Shaping an antibody interface against ribonuclease VapC

The starting design is an antibody Fv that sits across a largely helical surface of the bacterial ribonuclease VapC, using loops from both its heavy domain (VH) and its light domain (VL).

Target sequence: MILCDTNILIEFYRGRADVIETLSAVGVSGLAVSVITVGELYFGARDKREMKTLRENLSLLRQLPIDKEISRLHLELLEKYSLSHRLNIPDALIAATALHYSIPLYTLNVKDFHYISGLDLYK

Starting design: VH: QVQLVQSGAEVKKPGASVKVSCKASGYSLTDLPMNWMRQAPGQGLEWMGWIWEKLKMTTYADKFQGRVTFTLDTSISTAYMELSRLRSDDTAVYYCARRKEEGDGFGYWGQGTLVTVSS VL: DVVMTQSPLSLPVTLGQPASISCRSSQSVVFLFGVNVLHWYLQKPGQSPQLLIYLVSNRFSGVPDRFSGSGSGTDFTLKISRVEAEDVGVYYCMQNWDGTRTFGQGTKLEIK

Backbone model:
Amino acid sequence: MILCDTNILIEFYRGRADVIETLSAVGVSGLAVSVITVGELYFGARDKREMKTLRENLSLLRQLPIDKEISRLHLELLEKYSLSHRLNIPDALIAATALHYSIPLYTLNVKDFHYISGLDLYK
Amino acid sequence: QVQLVQSGAEVKKPGASVKVSCKASGYSLTDLPMNWMRQAPGQGLEWMGWIWEKLKMTTYADKFQGRVTFTLDTSISTAYMELSRLRSDDTAVYYCARRKEEGDGFGYWGQGTLVTVSS
Amino acid sequence: DVVMTQSPLSLPVTLGQPASISCRSSQSVVFLFGVNVLHWYLQKPGQSPQLLIYLVSNRFSGVPDRFSGSGSGTDFTLKISRVEAEDVGVYYCMQNWDGTRTFGQGTKLEIK
């Protein structure tokens, strides 16, 4: 199972071939998203039709909630990396989710995550 | 430039196992999945599954589940497909294949390995 | 499993004439957000398969522009606008829906 960051789903939607091949090869049963990613995509929706499309398609993926442990861990990550590497809140929550479930994070922005200890990245 | 070079032809008896190798050069063995296909004489292509080291994932097509095993030896950049309990209808050319970095679909193919199963 | 059915299975064509190959899936091959993950391959006599078209309509690097692909859902078409002698071989469609891959049975293109 892999955790897809928000930009992966955006680039999928834009038709980026390598992202499409990766996600289709894994299949929906092997794909997860943080609820933070779901929220970011909903926030970017332009109208009710786009919101409906997002809801229907994201419901096919395993949506990982923010629990007490992920909440604690993301604060630890921000304390550790916010000043040194400009780690932001959405990225900290996504990284904490990948660490908590011990699953790889699929991202196109390796530089935004590579410094996080114990985080397994797929680029 | 990327090359996939497969092991040579093999002749096996029914009930035996075969292990076909696929050596990758000019590219990372682990970052993209290695796919395996076969083609029986005079027939079409059939996908057998894939192994993806970076994701620690392996998928076998239902037809081959329980008889096929995919492995990697990253120290020598070599992928392996092992098919057990061979039958005469397993006689085929076996291919390894993978996508190119910038494309989709299988842009790189091995030369094929003929496996003949005869009693 | 998704079954891919090609038509015709044998396609004799006069040099310079167009050719069209149909590929039909037993169910929609639409992945997330309406994306159709369908590819076309050519296997020339005595060779390994080679990629022609990926994601329905994109020509792979080095593929001549006389090859084009179209379709959606369950129905897909590969067209060759003007067949040349080097186009001889067996054409396969392949779907990659939800982690599995299935080939069509092949269309053998021959020059008559």
């Amino acid at each position: 199972m892999i955790l897809c960051d928000t930009n992966i789903l955006i680039e999928f939607y834009r038709g980026r071939a390598d992202v499409i091949e990766t996600l289709s090869a894994v299949g929906v049963s092997g794909l997860a998203v943080s609820v933070i990613t779901v929220g970011e995509l909903y926030f970017g929706a332009r109208d009710k039709r786009e919101m409906k499309t997002l809801r229907e398609n994201l419901s096919l993926l395993r949506q990982l909630p923010i629990d007490k442990e992920i909440s604690r861990l993301h604060l630890e990550l921000l304390e550790k990396y916010s000043l040194s590497h400009r780690l932001n809140i959405p990225d900290a929550l996504i990284a904490a989710t990948a660490l908590h479930y011990s699953i790889p994070l699929y991202t196109l922005n390796v530089k935004d995550f590579h410094y996080i200890s114990g985080l397994d990245l797929y680029k | 430039q990327v090359q996939l070079v497969q092991s040579g032809a093999e002749v096996k008896k029914p009930g035996a196992s075969v292990k076909v190798s696929c050596k990758a050069s000019g590219y990372s063995l682990t970052d993209l999945p290695m796919n395996w296909m076969r083609q029986a004489p005079g027939q079409g292509l059939e996908w057998m599954g894939w192994i993806w080291e970076k994701l620690k994932m392996t998928t076998y097509a239902d037809k081959f589940q329980g008889r096929v095993t995919f492995t990697l030896d990253t120290s020598i950049s070599t992928a392996y497909m092992e098919l057990s309990r061979l039958r005469s209808d397993d006689t085929a050319v076996y291919y390894c294949a993978r996508r190119k970095e910038e494309g989709d679909g299988f842009g790189y193919w091995g030369q094929g390995t003929l496996v003949t199963v005869s009693s | 499993d998704v079954v891919m059915t090609q038509s015709p299975l044998s396609l004799p064509v006069t040099l310079g004439q167009p050719a069209s190959i149909s590929c039909r899936s037993s169910q929609s091959v639409v992945f997330l957000f309406g994306v159709n993950v369908l590819h076309w391959y050519l296997q020339k006599p005595g060779q390994s398969p080679q990629l022609l078209i990926y994601l329905v309509s994109n020509r792979f690097s080095g593929v001549p522009d006389r090859f084009s692909g179209s379709g959606s859902g369950t129905d897909f078409t590969l067209k060759i606008s003007r067949v040349e002698a080097e186009d001889v071989g067996v054409y396969y469609c392949m779907q990659n829906w939800d982690g599995t891959r299935t080939f069509g049975q092949g269309t053998k293109l021959e020059i008559k």

Numbering runs sequentially along each chain. In CDR-L1, VL Phe31, Leu32, Phe33 and Val35 gather around target Phe12. CDR-H3 and CDR-L3 meet the target helix bearing Glu21 and Ser24, while CDR-H2 rests against target Tyr122. Every structure and binding change here is a computed prediction, with no experiment behind it.

Problem: How does VL Trp97Leu, in CDR-L3, compare with the start?

Solution: It ranks higher and becomes the current lead. Tryptophan has no lasting contact with the target, and leucine only grazes target Ser24, so the contacts do not explain the gain.

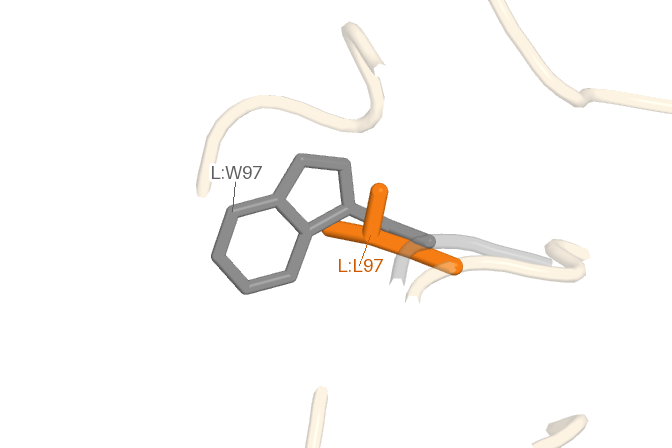
VL Trp97Leu, with the old side chain gray and the new one orange; target residues, blue in close-ups, are too distant to appear here. Dashes in these pictures mark polar contacts in a single prediction; the text goes by what most predictions agree on, which may be fewer bonds.

Problem: What does VL Leu32Ile do to the current lead?

Solution: It is predicted to destabilize the complex greatly. Leucine lies against target Phe12, Leu60 and Leu61, whereas isoleucine misses Leu61. Both are hydrophobic and equal in size, so branching next to the backbone probably fits this patch poorly.

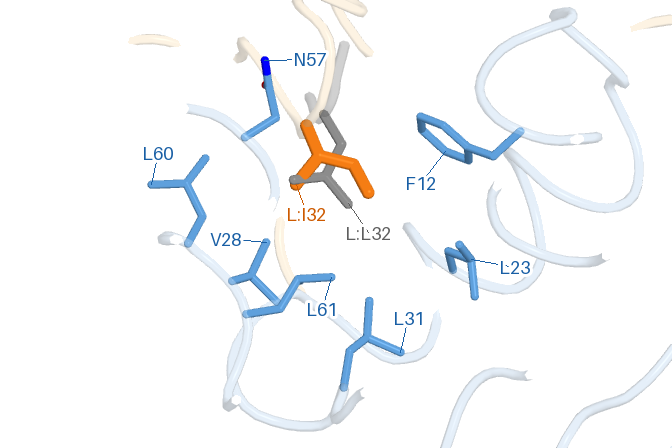
VL Leu32Ile among target Phe12, Val28, Leu60 and Leu61.

Problem: How does a candidate pairing VH Gly103Ala with VL Asn96Ser fare?

Solution: The calculation favors it, and both swaps carry forward. VH Ala103 only brushes the target. VL Ser96 gives up asparagine's hydrogen bonds to target Glu21 and Ser24, but VH Arg99 gains a salt bridge to Glu21 and VL Gly99 a backbone hydrogen bond to target Ala25. These may compensate, though neither swap can be credited alone.

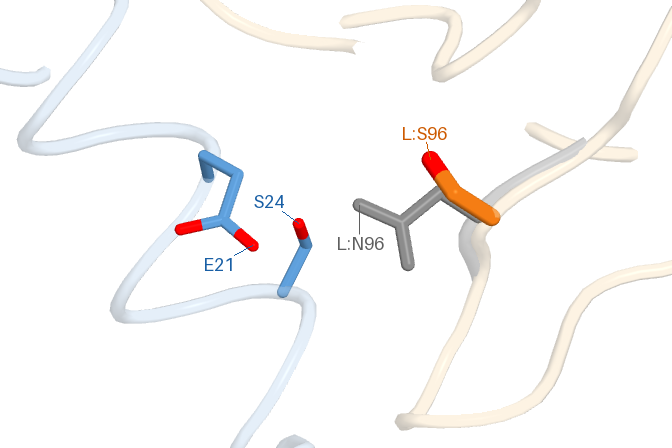
VL Asn96Ser beside target Glu21 and Ser24.

Problem: What follows from VH Asp31Phe together with VL Tyr54Phe?

Solution: The pair is predicted to be harmless, ranking about level, and is not adopted. VH Phe31 keeps the backbone hydrogen bond to target Tyr122 and adds packing there and on Lys123. VL Phe54, in the framework, meets target Ala17 as tyrosine does. The added contact brings no evident net benefit.

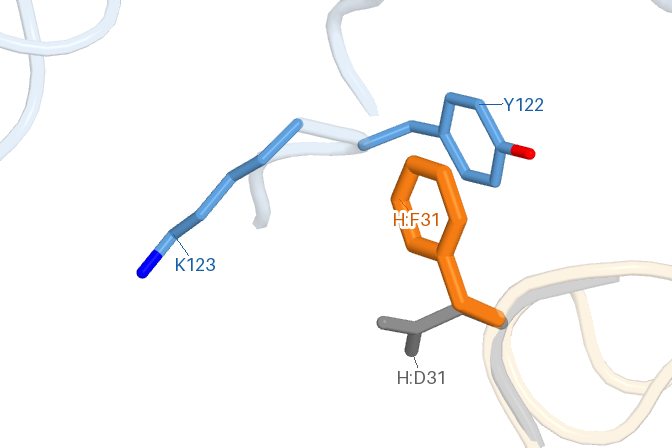
VH Asp31Phe next to target Tyr122 and Lys123.

Problem: What is the effect of VH Asp104Ala in CDR-H3?

Solution: The modelled interaction gets stronger, making this the current lead. Aspartate holds a negative charge near target Glu21, and alanine keeps the packing without that charge, which plausibly relieves repulsion. VL Ser96 also gains a backbone hydrogen bond to target Ser24, although VH Arg99 loses its salt bridge.

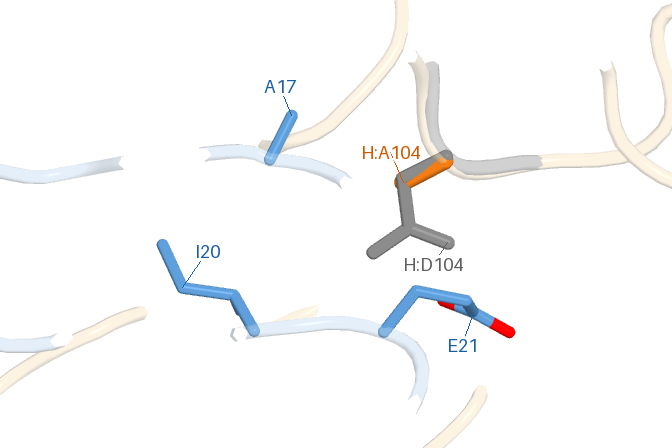
VH Asp104Ala facing target Ala17, Ile20 and Glu21.

Problem: Where does a candidate with VH Leu55Phe, Arg99Leu and Ala104Pro plus VL Arg101Ser rank?

Solution: It ranks far lower. Replacing the arginines removes the VL salt bridge to target Glu21 and the VH hydrogen bond to target Thr22. VH Phe55 trades target Tyr122 for target Pro104, and the new VH proline meets target Ala17 and Ile20 instead of Glu21. Lost polar pairing is a likely cost, but the swaps cannot be separated.

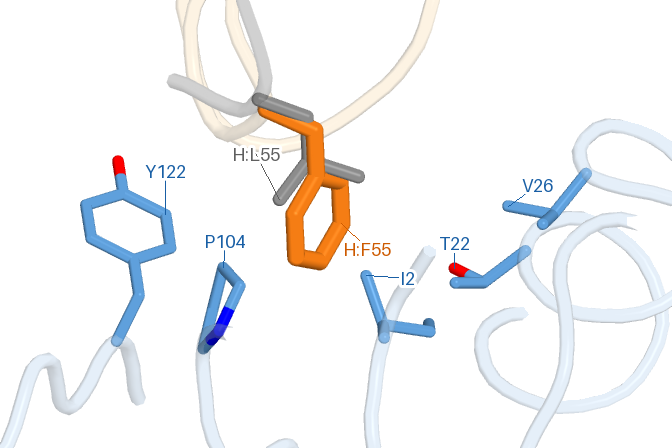
VH Leu55Phe near target Ile2, Pro104 and Tyr122.

Problem: How does the complex respond to VH Trp52Lys?

Solution: The modelled interaction gets much weaker. Tryptophan's broad ring covers target Thr22, Ala25, Val26 and Tyr122, while lysine merely skims Tyr122 and Lys123. VH Asp31, Lys54 and Leu55 lose contacts too, suggesting that the ring helps seat this whole side of the antibody.

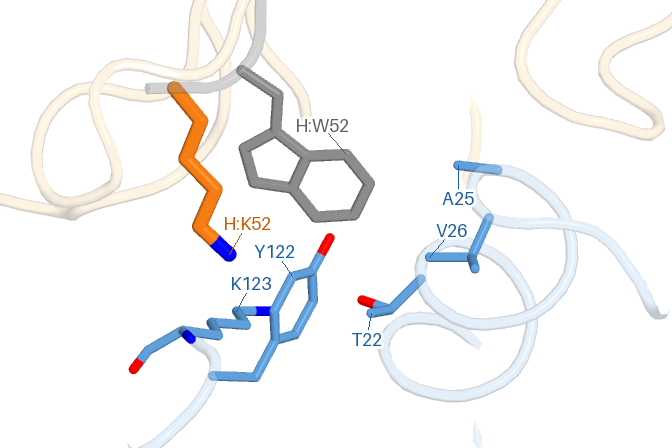
VH Trp52Lys with target Thr22, Ala25, Val26 and Tyr122.

Problem: What happens when VH Lys54Tyr accompanies VH Ala104Asp?

Solution: The calculation disfavors the pair. Tyrosine adds packing on target Pro104 and hydrogen bonds to target Asp120 and the backbone of Leu121 and Tyr122. Aspartate, however, returns a negative charge to the vicinity of target Glu21. Given the earlier single swap at VH 104, that charge is the likelier burden.

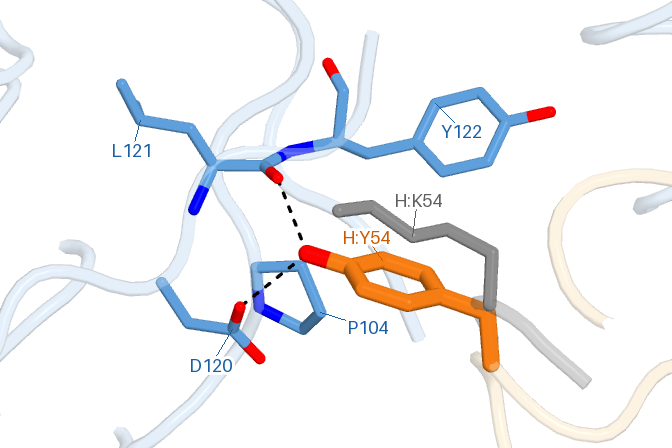
VH Lys54Tyr alongside target Pro104, Asp120, Leu121 and Tyr122.

Problem: How does VL Leu97Phe compare with the current lead?

Solution: It ranks lower. Either side chain makes only glancing contact with target Ser24, but VL Asp98 loses its contacts with target Ser24 and Gly27, and VH Trp52 leaves target Ala25. Since leucine outranks both aromatics tried here, a bulky ring may disturb how the loop sits.

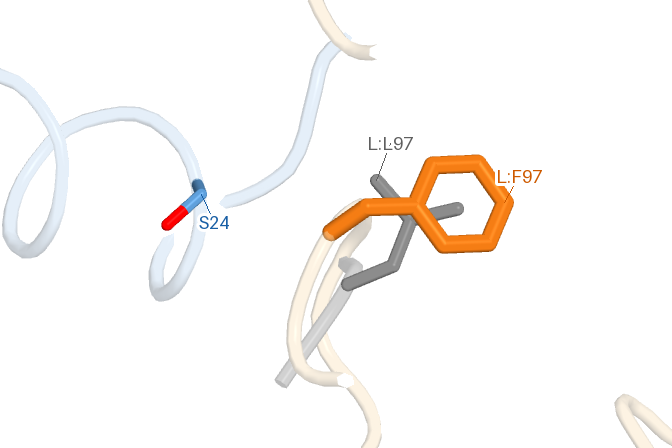
VL Leu97Phe near target Ser24.

Problem: What comes of VL Phe31Thr in CDR-L1?

Solution: The swap is predicted to be very harmful. Phenylalanine spans target Phe12, Leu23, Ser24 and Val28, whereas threonine reaches only Phe12. A short, polar side chain apparently cannot fill this mostly hydrophobic site, and VL Asp98 again loses contacts.

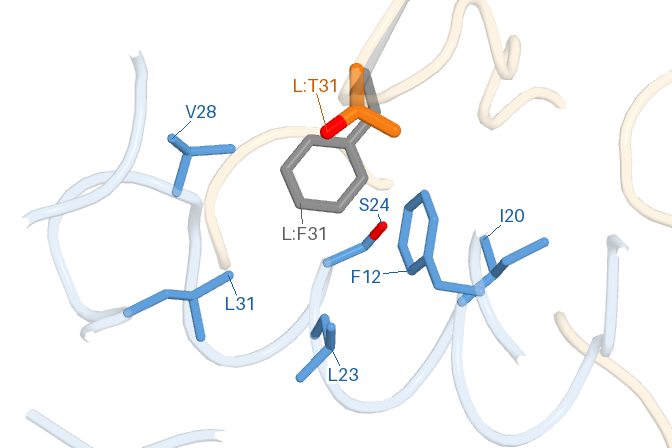
VL Phe31Thr among target Phe12, Leu23, Ser24 and Val28.

Problem: What does the calculation make of VH Ala104Met?

Solution: It disfavors the swap. Methionine extends beyond target Glu21 to Ala17 and Ile20, but VH Trp52 loses target Val26, VH Arg99 loses target Thr22, and VL Tyr54 loses Ala17. The longer side chain may crowd its neighbors, so this position seems to suit a residue that is small as well as neutral.

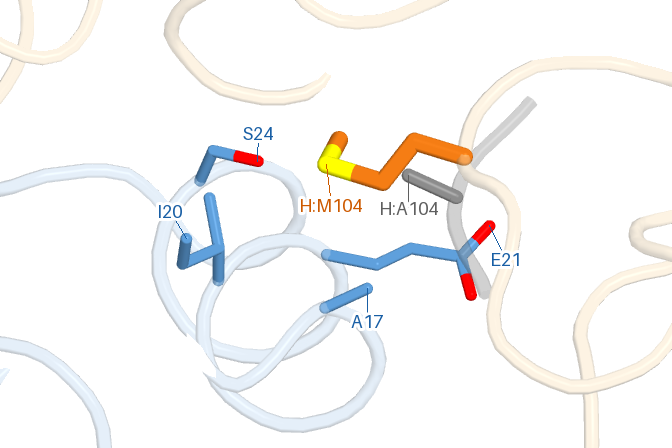
VH Ala104Met against target Ala17, Ile20 and Glu21.

Problem: How does VH Arg99Leu fare with VL Phe33Ser, Gly99Ser and Arg101Leu?

Solution: Together they are predicted to destabilize the complex severely. VL Ser33 adds a hydrogen bond to target Asn57 but loses the ring's packing on Thr53, Leu54 and Asn57. VL Ser99 bonds to target Ala25 but no longer Ser24, and the leucines cannot reproduce the arginines' polar bonds to target Glu21 and Thr22. Any of these losses could contribute.

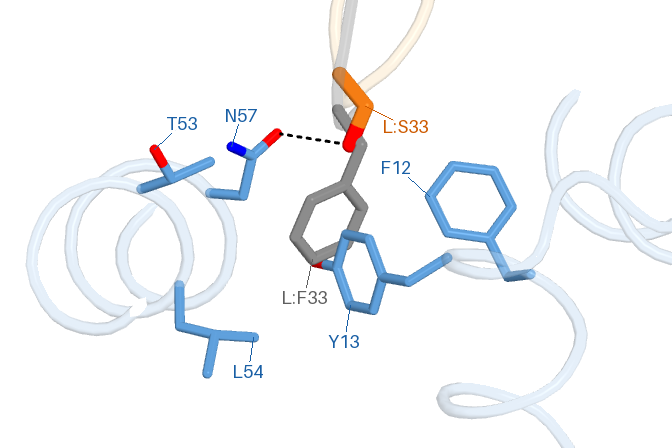
VL Phe33Ser with target Phe12, Tyr13, Thr53, Leu54 and Asn57.

Problem: What results from VH Arg99Met and Gly105Ala with VL Leu55Tyr and Gly99Ser?

Solution: This candidate ranks far lower. In the current lead, these positions line the target helix from Ala17 to Ala25. The altered antibody cannot be placed reliably on the target, so there are no new contacts to explain the drop.

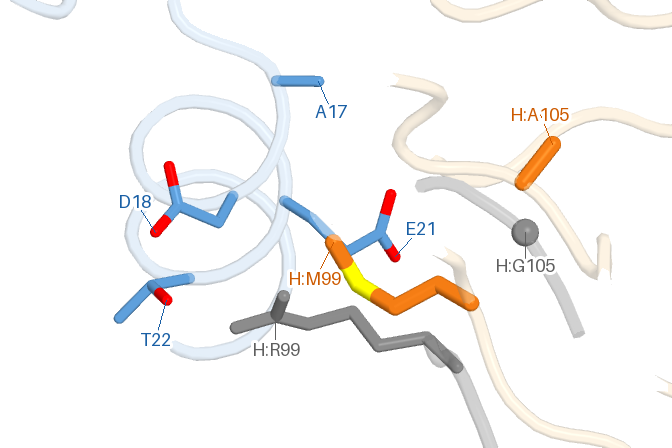
VH Arg99Met and Gly105Ala with target Ala17, Asp18, Glu21 and Thr22.

Problem: What is the effect of VL Asp98Asn?

Solution: The modelled interaction is essentially unchanged, and the current lead stays. Asparagine preserves the packing on target Gly27 and the hydrogen bonds to the backbone of Ser24 and Val28, though VL Ser96 loses its bond to Ser24. The negative charge appears dispensable here.

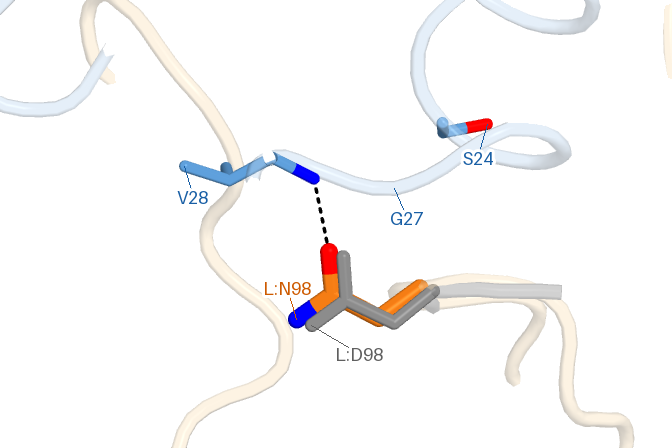
VL Asp98Asn beside target Ser24, Gly27 and Val28.

Problem: How do VH Lys54Arg and VL Leu32Ala perform together?

Solution: They are predicted to be harmful. Arginine gains a salt bridge to target Asp120 and a hydrogen bond to the Leu121 backbone. Alanine retains target Phe12 but falls short of Val28, Leu60 and Leu61. That lost packing is the probable cost, in keeping with the isoleucine result.

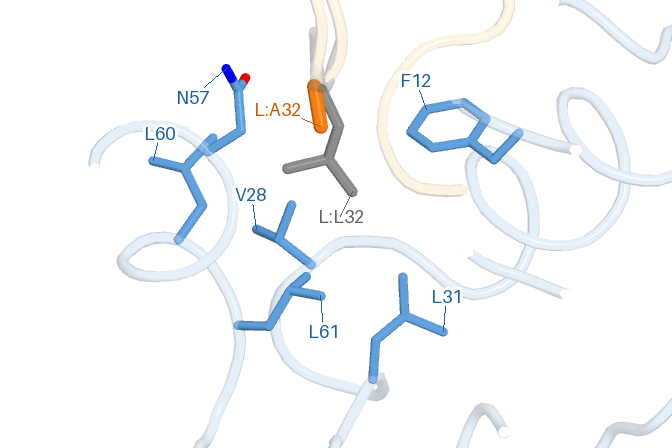
VL Leu32Ala amid target Phe12, Val28, Leu60 and Leu61.

Problem: What about VH Lys54Arg and Leu55Tyr combined with VL Phe33Leu and Gly99Arg?

Solution: The calculation strongly disfavors them. The original residues touch target Ile2 and Tyr122 from VH, and the Phe12 patch and the backbone of Ser24 and Ala25 from VL. No dependable arrangement emerges for the new complex, leaving the cause unresolved.

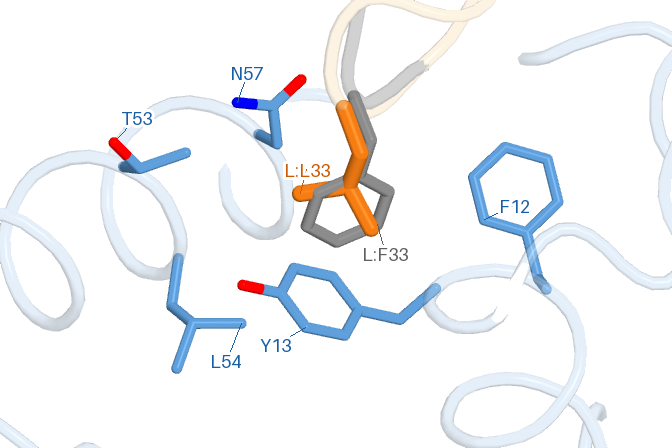
VL Phe33Leu near target Phe12, Tyr13, Leu54 and Asn57.

Problem: Where do VH Glu53Gln, Lys54Ala and Ala103Gly plus VL Val35Phe leave the design?

Solution: They are predicted to stabilize the complex, and all are kept. VL Phe35 holds valine's contacts with target Phe12 and Ile20 and also reaches Gly15. VH Gln53 makes no lasting contact, VH Ala54 still meets target Tyr122, and VH Gly103 remains peripheral. VL Ser96 gains a hydrogen bond to target Glu21. Fuller hydrophobic coverage may help, but no swap is tested alone.

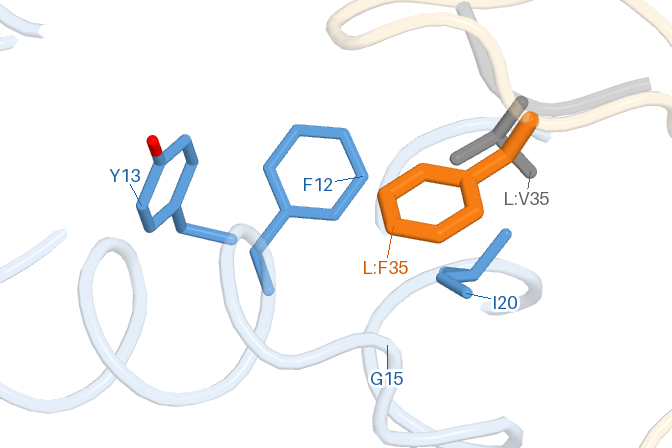
VL Val35Phe with target Phe12, Tyr13, Gly15 and Ile20.

This last candidate is the best overall and ranks far higher than the start. It carries VH Glu53Gln, Lys54Ala and Asp104Ala with VL Val35Phe, Asn96Ser and Trp97Leu, while VH 103 is back to glycine. Its interface is predicted with confidence.

Final design: VH: QVQLVQSGAEVKKPGASVKVSCKASGYSLTDLPMNWMRQAPGQGLEWMGWIWQALKMTTYADKFQGRVTFTLDTSISTAYMELSRLRSDDTAVYYCARRKEEGAGFGYWGQGTLVTVSS VL: DVVMTQSPLSLPVTLGQPASISCRSSQSVVFLFGFNVLHWYLQKPGQSPQLLIYLVSNRFSGVPDRFSGSGSGTDFTLKISRVEAEDVGVYYCMQSLDGTRTFGQGTKLEIK

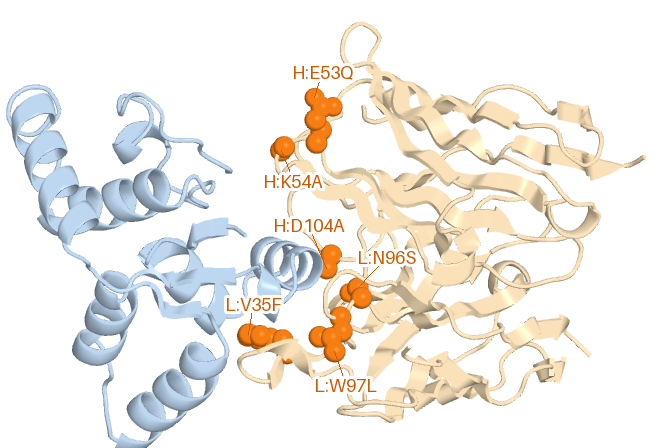
The whole final complex, with the target pale blue, the binder pale orange and side chains that differ from the start as orange spheres.

Against VapC, the predictions favor closely fitted hydrophobic side chains in two areas. Around target Phe12, they prefer phenylalanine at VL 31 and leucine at VL 32, with phenylalanines at VL 33 and 35 supported only by combined swaps. Across target Val26 and Tyr122, they prefer the broad ring of VH Trp52.

Around target Glu21, they favor a small, neutral residue at VH 104 and keeping VL Arg101 and VH Arg99, although the arginines are only replaced alongside other residues. In CDR-L3, VL 97 does best with leucine, VL 98 accepts aspartate or asparagine, and every lead keeps VL Gly99 against the target backbone.

The predictions argue against a negative charge or a long side chain at VH 104, an aromatic ring at VL 97, and shrinking or reshaping the hydrophobic anchors. Extra polar bonds near target Asp120 do not rescue the candidates that carry such changes.